# A nanobody on the helical flank of a stress-response barrel protein

The surface this nanobody covers is a helical stretch and the loop and strand that follow it, on a stress-response A/B barrel domain-containing protein from Microbacterium. All structures and binding outcomes here are computed, with none measured.

Target sequence: MAIRHIVLFQLAASDPETRAAHAAEAKERLEALVGVVPGLLELTVSRNAAYEGENHDIVLDALFPDLAALEAYQVHPAHVEAARFVGSVRSGRAAIDLEV

Starting nanobody: QVQLVESGGGLVQAGGSLRLSCVVSGSDFKFSLFGWYRQAPGKQRELVAAIDARGFTGYVDSVKGRFTISKDNAKKTVYLQMNSLKPEDTADYFCNLFNIFEIGAEVWGQGTQVTVSS

Predicted structure:
Amino acid sequence: MAIRHIVLFQLAASDPETRAAHAAEAKERLEALVGVVPGLLELTVSRNAAYEGENHDIVLDALFPDLAALEAYQVHPAHVEAARFVGSVRSGRAAIDLEV
Amino acid sequence: QVQLVESGGGLVQAGGSLRLSCVVSGSDFKFSLFGWYRQAPGKQRELVAAIDARGFTGYVDSVKGRFTISKDNAKKTVYLQMNSLKPEDTADYFCNLFNIFEIGAEVWGQGTQVTVSS
């Protein structure tokens, strides 16, 4: 069963310009994993458009052919480095994994 | 507080083996992602191996088949078994703790030096 991996992040910076820069860098690092991480079919990072301060700031939406590919992605060195960057700039995380 | 203490580094001939240890204190060891990083003189620190809470492992291509990351939950220890060592493996090796699911959980050890002579 294919897996859609959805992760919402709240960014820590209170300054809107810094928060936008961190969102842009998170997008760049995470989207670069496509073609590098085996089994990662699609990955997009998008910015929240409404209710700033209430909603999370960015969303990661990724597609995997199965749960095993998602698990391998979590420990892939390229993903670990992107996740460490995001971890350094985030203040919140929520996730759901959907069979599709 | 969380502390990571590396050991097992040293001088070894090319083709030899070493096992690095990283003893972890004050953490949710079972639920953490651990990595071994290395930094050669004049180079950027790079991840060489990672192990997650479920025991899944990942490696960079340059060490696949030669290095093995493992952990012992009872001893709260992460290991890096390094076989078939090459001079280009010479570096300071650092243990890293990072929790993907929790905020502010990244910790580094002080490092242990590995020197591989030709």
């Amino acid at each position: 069963m294919a897996i859609r991996h959805i992760v919402l992040f709240q960014l820590a910076a209170s300054d809107p310009e810094t928060r936008a820069a961190h969102a842009a860098e998170a997008k760049e690092r995470l989207e670069a994993l496509v073609g590098v991480v085996p089994g990662l079919l699609e990955l997009t990072v998008s910015r929240n458009a409404a209710y700033e301060g209430e909603n999370h700031d960015i969303v990661l939406d990724a597609l995997f052919p199965d749960l095993a590919a998602l698990e391998a992605y979590q420990v892939h060195p390229a993903h670990v480095e992107a996740a460490r960057f995001v971890g350094s700039v985030r203040s919140g995380r929520a996730a759901i994994d959907l069979e599709v | 507080q969380v502390q990571l203490v590396e050991s097992g580094g040293g001088l070894v001939q090319a083709g030899g083996s070493l096992r690095l240890s990283c003893v972890v204190s004050g953490s949710d060891f079972k639920f953490s992602l651990f990595g071994w990083y290395r930094q050669a003189p004049g180079k950027q620190r790079e991840l060489v191996a990672a192990i997650d809470a479920r025991g899944f492992t990942g490696y960079v291509d340059s060490v696949k088949g030669r290095f093995t990351i493992s952990k012992d939950n009872a001893k709260k220890t992460v290991y890096l078994q390094m076989n078939s060592l090459k001079p280009e493996d010479t570096a300071d090796y650092f243990c890293n703790l990072f929790n993907i699911f929790e905020i502010g959980a990244e910790v580094w050890g002080q490092g242990t030096q590995v020197t591989v002579s030709s």

Residues are numbered sequentially along each chain, without an antibody numbering scheme. The target's helical stretch offers nonpolar V75, P77, V80 and A83 among charged E71, E81 and R84. Beyond it lie R90 in the loop and S91, G92 and R93 in the strand. Each mutant is built from and compared with the reference, the best design so far.

## CDR2 and the CDR3 loop

Q: Does R54→K with I100→P bring about stronger predicted binding than the starting design has?

A: Yes, stronger binding is predicted. In CDR2, R54 only grazes target E71, and lysine has no steady contact. In CDR3, position 100 keeps its backbone hydrogen bond to target R90. Proline restricts the backbone and may hold the loop in a useful shape, although neither mutation is tested alone. Both carry forward into the reference.

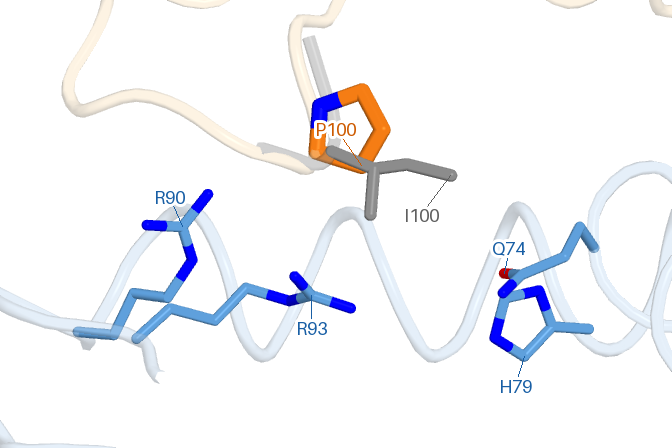
I100→P near target Q74, H79, R90 and R93, with the old side chain gray, the new one orange and target residues blue. The close-ups each come from a single predicted structure, whose polar contacts are dashed; a bond that most other predictions lack is treated as absent in the text.

Q: Would the mutant with D52→T and F98→L hurt the binder's grip on the target?

A: Yes, it is predicted to weaken binding greatly. In CDR2, T52 keeps aspartate's contact with target V75 and adds a hydrogen bond to E71. In CDR3, however, F98 lies against target A83, R84 and G87, whereas leucine meets only V80. The binder shifts, bringing its A50 onto V75 while its L33 leaves V80 and its Y37 leaves E81. The broad aromatic ring may help seat the binder.

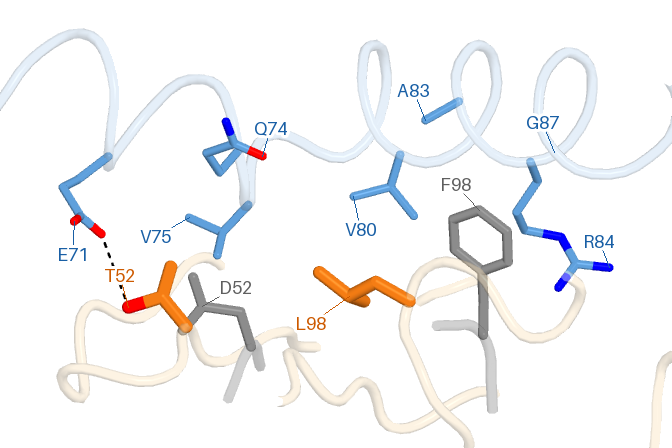
F98→L and D52→T with target E71, V75, V80, A83, R84 and G87.

Q: Is predicted binding gained or reduced with D52→S and I103→T?

A: Reduced. D52 rests on target V75, which the shorter serine hardly reaches. In CDR3, threonine keeps isoleucine's contact with target S91 but offers less nonpolar surface. Either reduction in size could contribute.

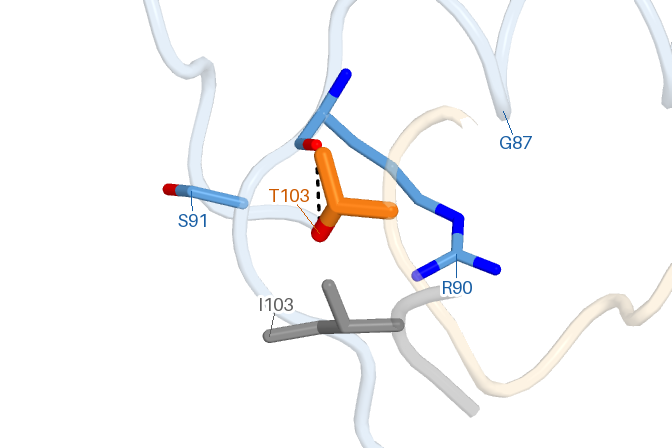
I103→T beside target G87, R90 and S91.

## The face over the target's helix

Q: After L33→Q and A50→L, does predicted binding go down?

A: Yes, steeply, and the mutant has no reliable placement on the target. In the reference, L33 of CDR1 sits against target V80, and A50 of CDR2 just brushes V75 and V80. Glutamine brings a polar amide to this greasy patch, while leucine may be too large for alanine's space.

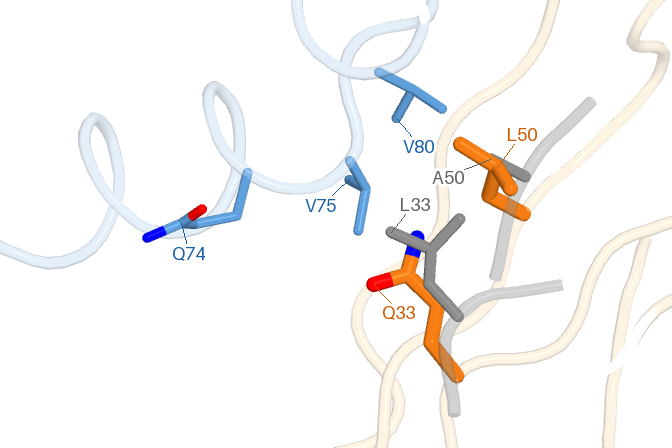
A50→L and L33→Q near target Q74, V75 and V80.

Q: How do Y59→K and N96→D affect recognition of the target?

A: Predicted recognition suffers badly, with no dependable binding arrangement. Y59 in CDR2 has only marginal contact with target P77, as N96 in CDR3 has with R84. Aspartate near arginine looks attractive, but a charge with limited access to water can be costly. Such faint contacts do not settle the cause.

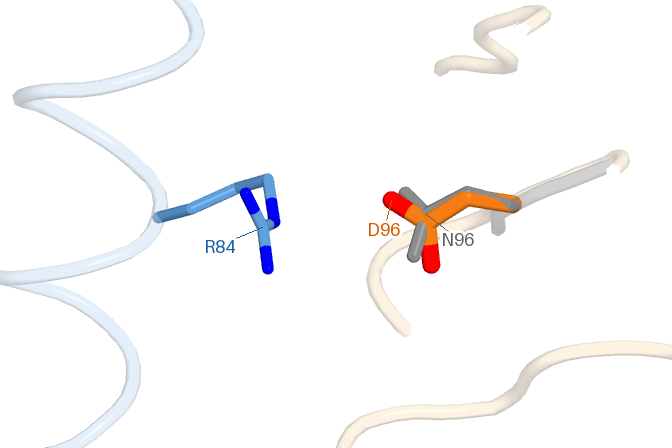
N96→D near target R84, with the mutant overlaid on the reference's pose.

Q: Does E106→D bring about stronger predicted binding than the reference has?

A: No, it weakens sharply. E106 in CDR3 both lies along target R84 and forms a salt bridge with it. Aspartate, one carbon shorter, keeps only the bridge. Binder N96 gains a hydrogen bond to R84, but Y37 stops packing against that arginine, and binder E102 loses its backbone bond to R90. The shorter reach probably disturbs the arrangement around R84.

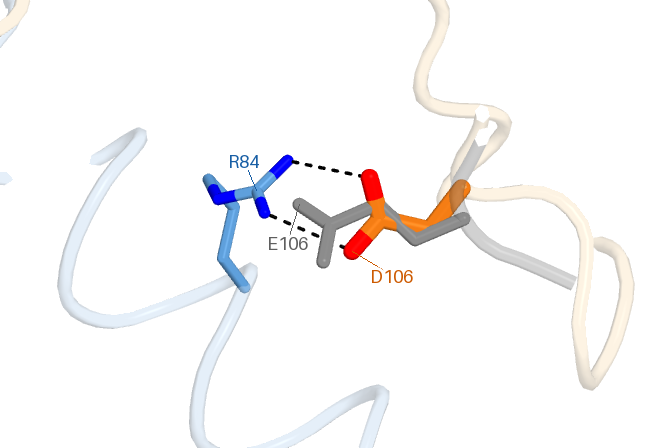
E106→D beside target R84.

Q: Would G58→I hurt the binder's grip?

A: Yes, a severe loss is predicted, and the model finds no convincing way to seat the mutant. G58 in CDR2 skims target V75 and P77. Isoleucine would suit them chemically, but there may be no room for its branched side chain, or the backbone may need glycine's flexibility.

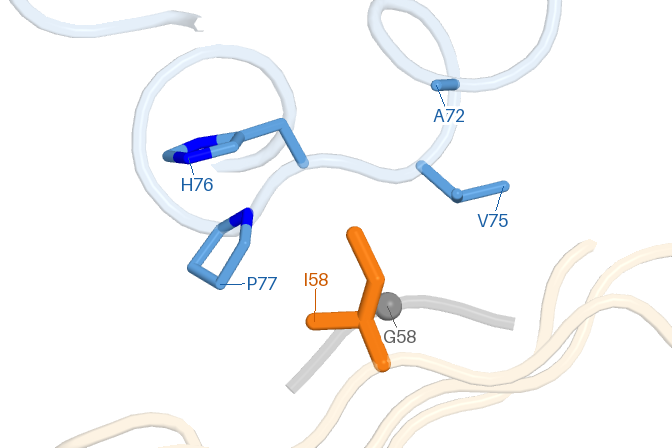
G58→I near target A72, V75, H76 and P77.

Q: Is predicted binding gained or reduced with F56→Y and E106→D?

A: Greatly reduced. In CDR2, tyrosine preserves phenylalanine's packing on target E71 and V75 and adds a hydrogen bond to E71. D106 again keeps only its salt bridge, with N96 bonding to R84 and E102 releasing R90. Since E106→D alone causes a large drop, this says little against tyrosine, beyond its failure to rescue the mutant.

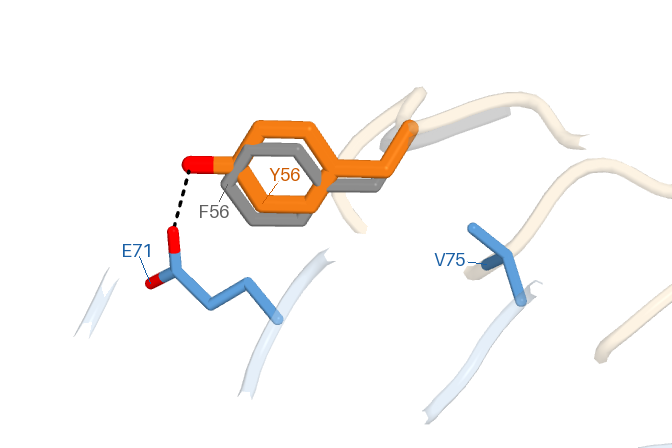
F56→Y beside target E71 and V75.

Q: After Y59→I and F98→R, does predicted binding go down?

A: Yes, it does. Position 59 stays at the fringe of target P77. R98 contacts only R84, giving up phenylalanine's reach to A83 and G87 and placing like charges together, a plausible penalty. Binder L47 gains contact with E81, but L33 leaves V80, and Y37 loses both its packing and its hydrogen bond with R84.

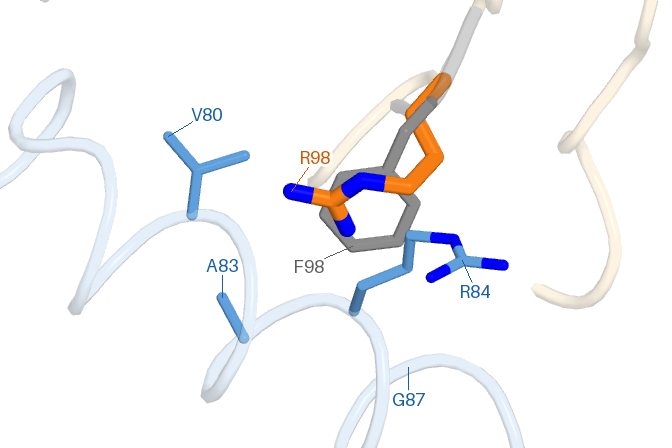
F98→R with target V80, A83, R84 and G87.

## CDR3 along R84, R90 and R93

Q: What does F101→Y do to recognition of the target?

A: Predicted recognition improves. Both rings lie against target R93, and aromatic faces generally pair well with arginine. Tyrosine's hydroxyl may better suit these polar surroundings, but no new hydrogen bond appears, and binder E106 even loses its packing on R84 while keeping the salt bridge. The contacts alone do not explain the gain. Y101 joins K54 and P100 in the reference.

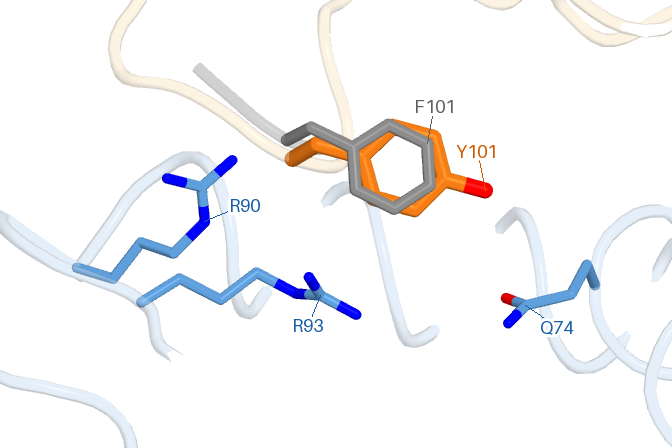
F101→Y near target Q74, R90 and R93.

Q: Does D52→S with F98→W bring about stronger predicted binding?

A: No, it weakens greatly. Serine again draws back from target V75. F98 now spans V80, A83 and R84, but tryptophan keeps only A83. Binder L33 leaves V80, Y37 stops packing on E81, and N99 loses its backbone bond to R90. The larger ring may fit poorly, though serine could share the blame.

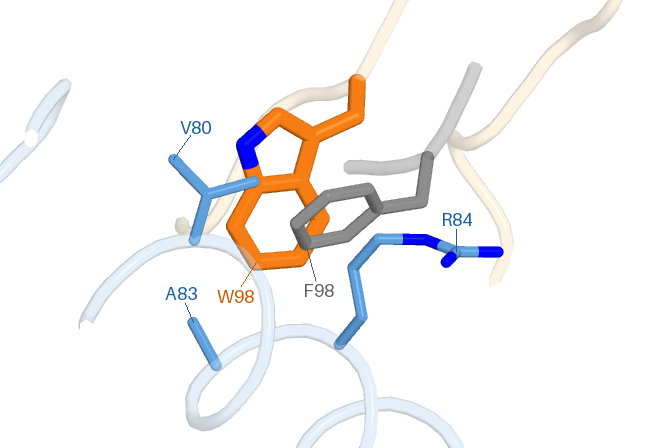
F98→W beside target V80, A83 and R84.

Q: Would A105→I with E106→D hurt the grip?

A: Yes, a large loss is predicted. Neither side chain at CDR3 position 105 makes steady contact with the target. D106 holds the salt bridge and N96 again bonds to R84, yet F98 leaves V80, and the backbone bonds from N99 to R90 and P100 to R93 disappear. As with E106→D alone, the disturbance reaches along the loop.

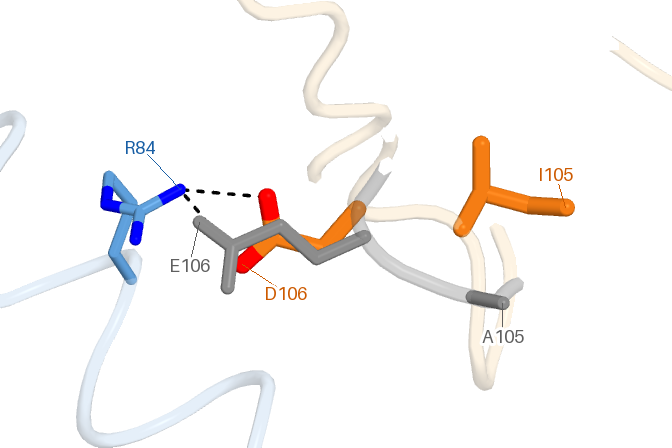
E106→D and A105→I near target R84.

Q: Is predicted binding gained or reduced with F98→W and E106→D?

A: Reduced. Tryptophan covers target A83 and R84 but misses V80. The salt bridge persists and N96 bonds to R84, while Y37 stops packing there and N99 and P100 lose their backbone bonds to R90 and R93. The drop is milder than in the earlier mutants carrying either mutation, which the contacts do not explain.

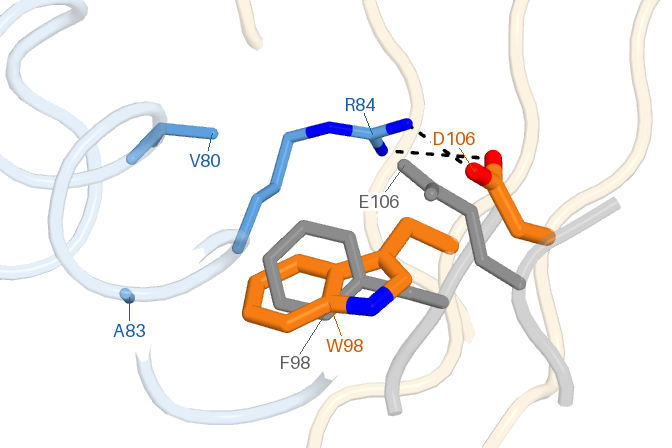
F98→W and E106→D with target V80, A83 and R84.

## The two ends of the interface and the helix between

Q: After D52→S and Y101→F, does predicted binding go down?

A: Yes, a long way. Serine scarcely reaches target V75, and the restored phenylalanine only brushes R90 and R93, where tyrosine rests against R93. Binder E106 regains its packing on R84, but L33 and F98 leave V80, and F56 leaves V75. Undoing a favorable mutation probably adds to a loosened hold on the helix.

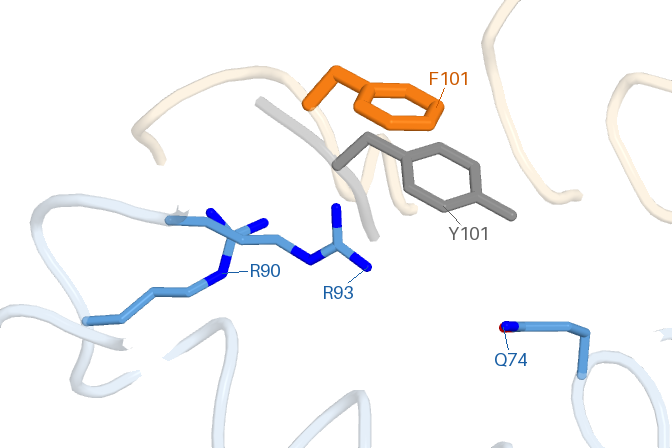
Y101→F near target Q74, R90 and R93.

Q: How do F56→L and Y101→H affect recognition?

A: Predicted recognition suffers. Leucine still meets target E71 and V75. Histidine keeps the packing on R93 and adds a hydrogen bond to it, while binder K54 gains a salt bridge with E71. The contacts thus give no clear cause. Both side chains are smaller, and exposed polar bonds may not repay the lost surface.

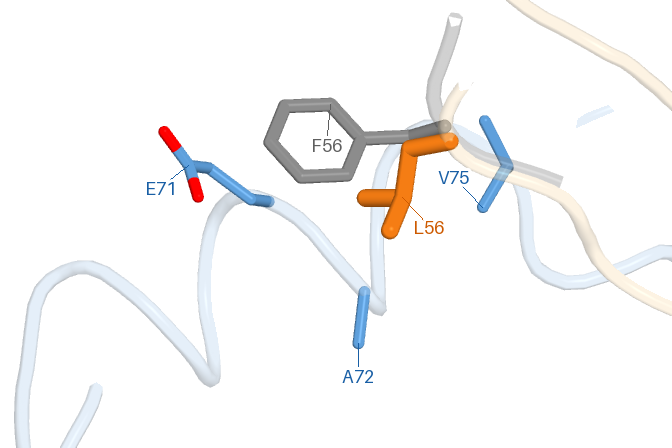
F56→L beside target E71, A72 and V75.

Q: Does D28→T with F98→W bring about stronger predicted binding?

A: No, it weakens greatly. Position 28 in CDR1 has no lasting target contact in either form. Tryptophan again keeps A83 and R84 but misses V80, while binder P100 loses its bond to R93 and framework W108 leaves R84. Tryptophan is the likelier cause, although an indirect effect of threonine remains possible.

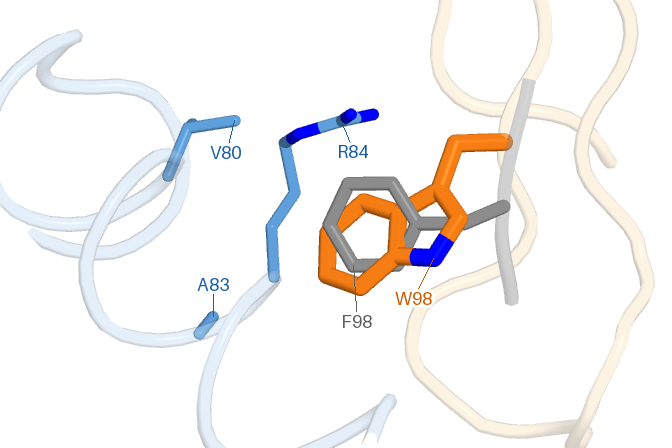
F98→W with target V80, A83 and R84.

Q: Would E106→D alone hurt the grip, now that the reference carries Y101?

A: Yes, it is predicted to weaken binding greatly. The salt bridge survives and N96 bonds to target R84, but Y37 loses its hydrogen bond and packing with R84, and F98 leaves V80. Glutamate's length seems to matter even where its only direct contact is the salt bridge.

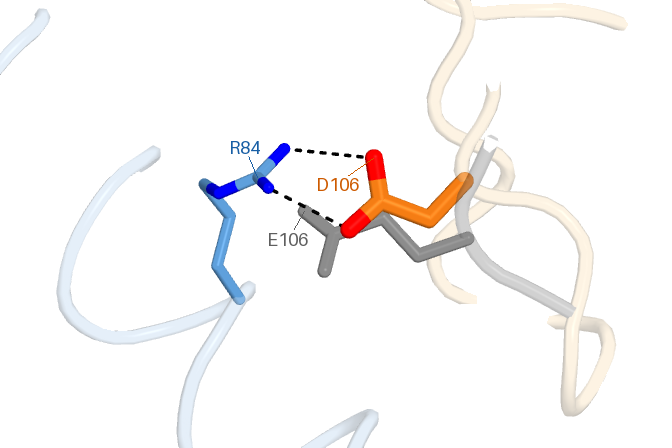
E106→D next to target R84.

## The whole interface

The best design carries R54→K, I100→P and F101→Y. It is predicted to bind far better than the start, with moderate confidence in the modelled interface.

Final nanobody: QVQLVESGGGLVQAGGSLRLSCVVSGSDFKFSLFGWYRQAPGKQRELVAAIDAKGFTGYVDSVKGRFTISKDNAKKTVYLQMNSLKPEDTADYFCNLFNPYEIGAEVWGQGTQVTVSS

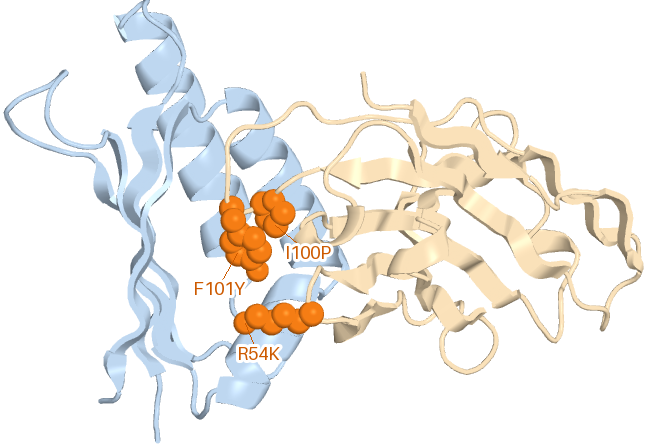
The final complex, with the target pale blue, the binder pale orange and side chains that differ from the start as orange spheres.

Over the target's V75, P77 and V80, the predictions favor a close, largely nonpolar fit from binder L33, L47, F56 and V60, with D52 against V75. They favor keeping G58 small and, less certainly, A50. Phenylalanine at 98 spans V80, A83 and R84, and every mutant with leucine, arginine or tryptophan there fares worse, though each carries a second mutation.

Around target R84, they favor glutamate's full reach at 106, alongside framework W108 and Y37, which hydrogen-bonds to both E81 and R84. At R90 and R93, they favor backbone bonds from binder N99, P100 and E102, with tyrosine at 101 against R93 and I103 beside S91.

The changes to avoid, on these predictions, are aspartate at 106, bulk at 58 and, more tentatively, serine at 52 or a polar residue at 33. None of the new hydrogen bonds to E71, R84 or R93 in the rejected mutants makes up for what those mutants give up.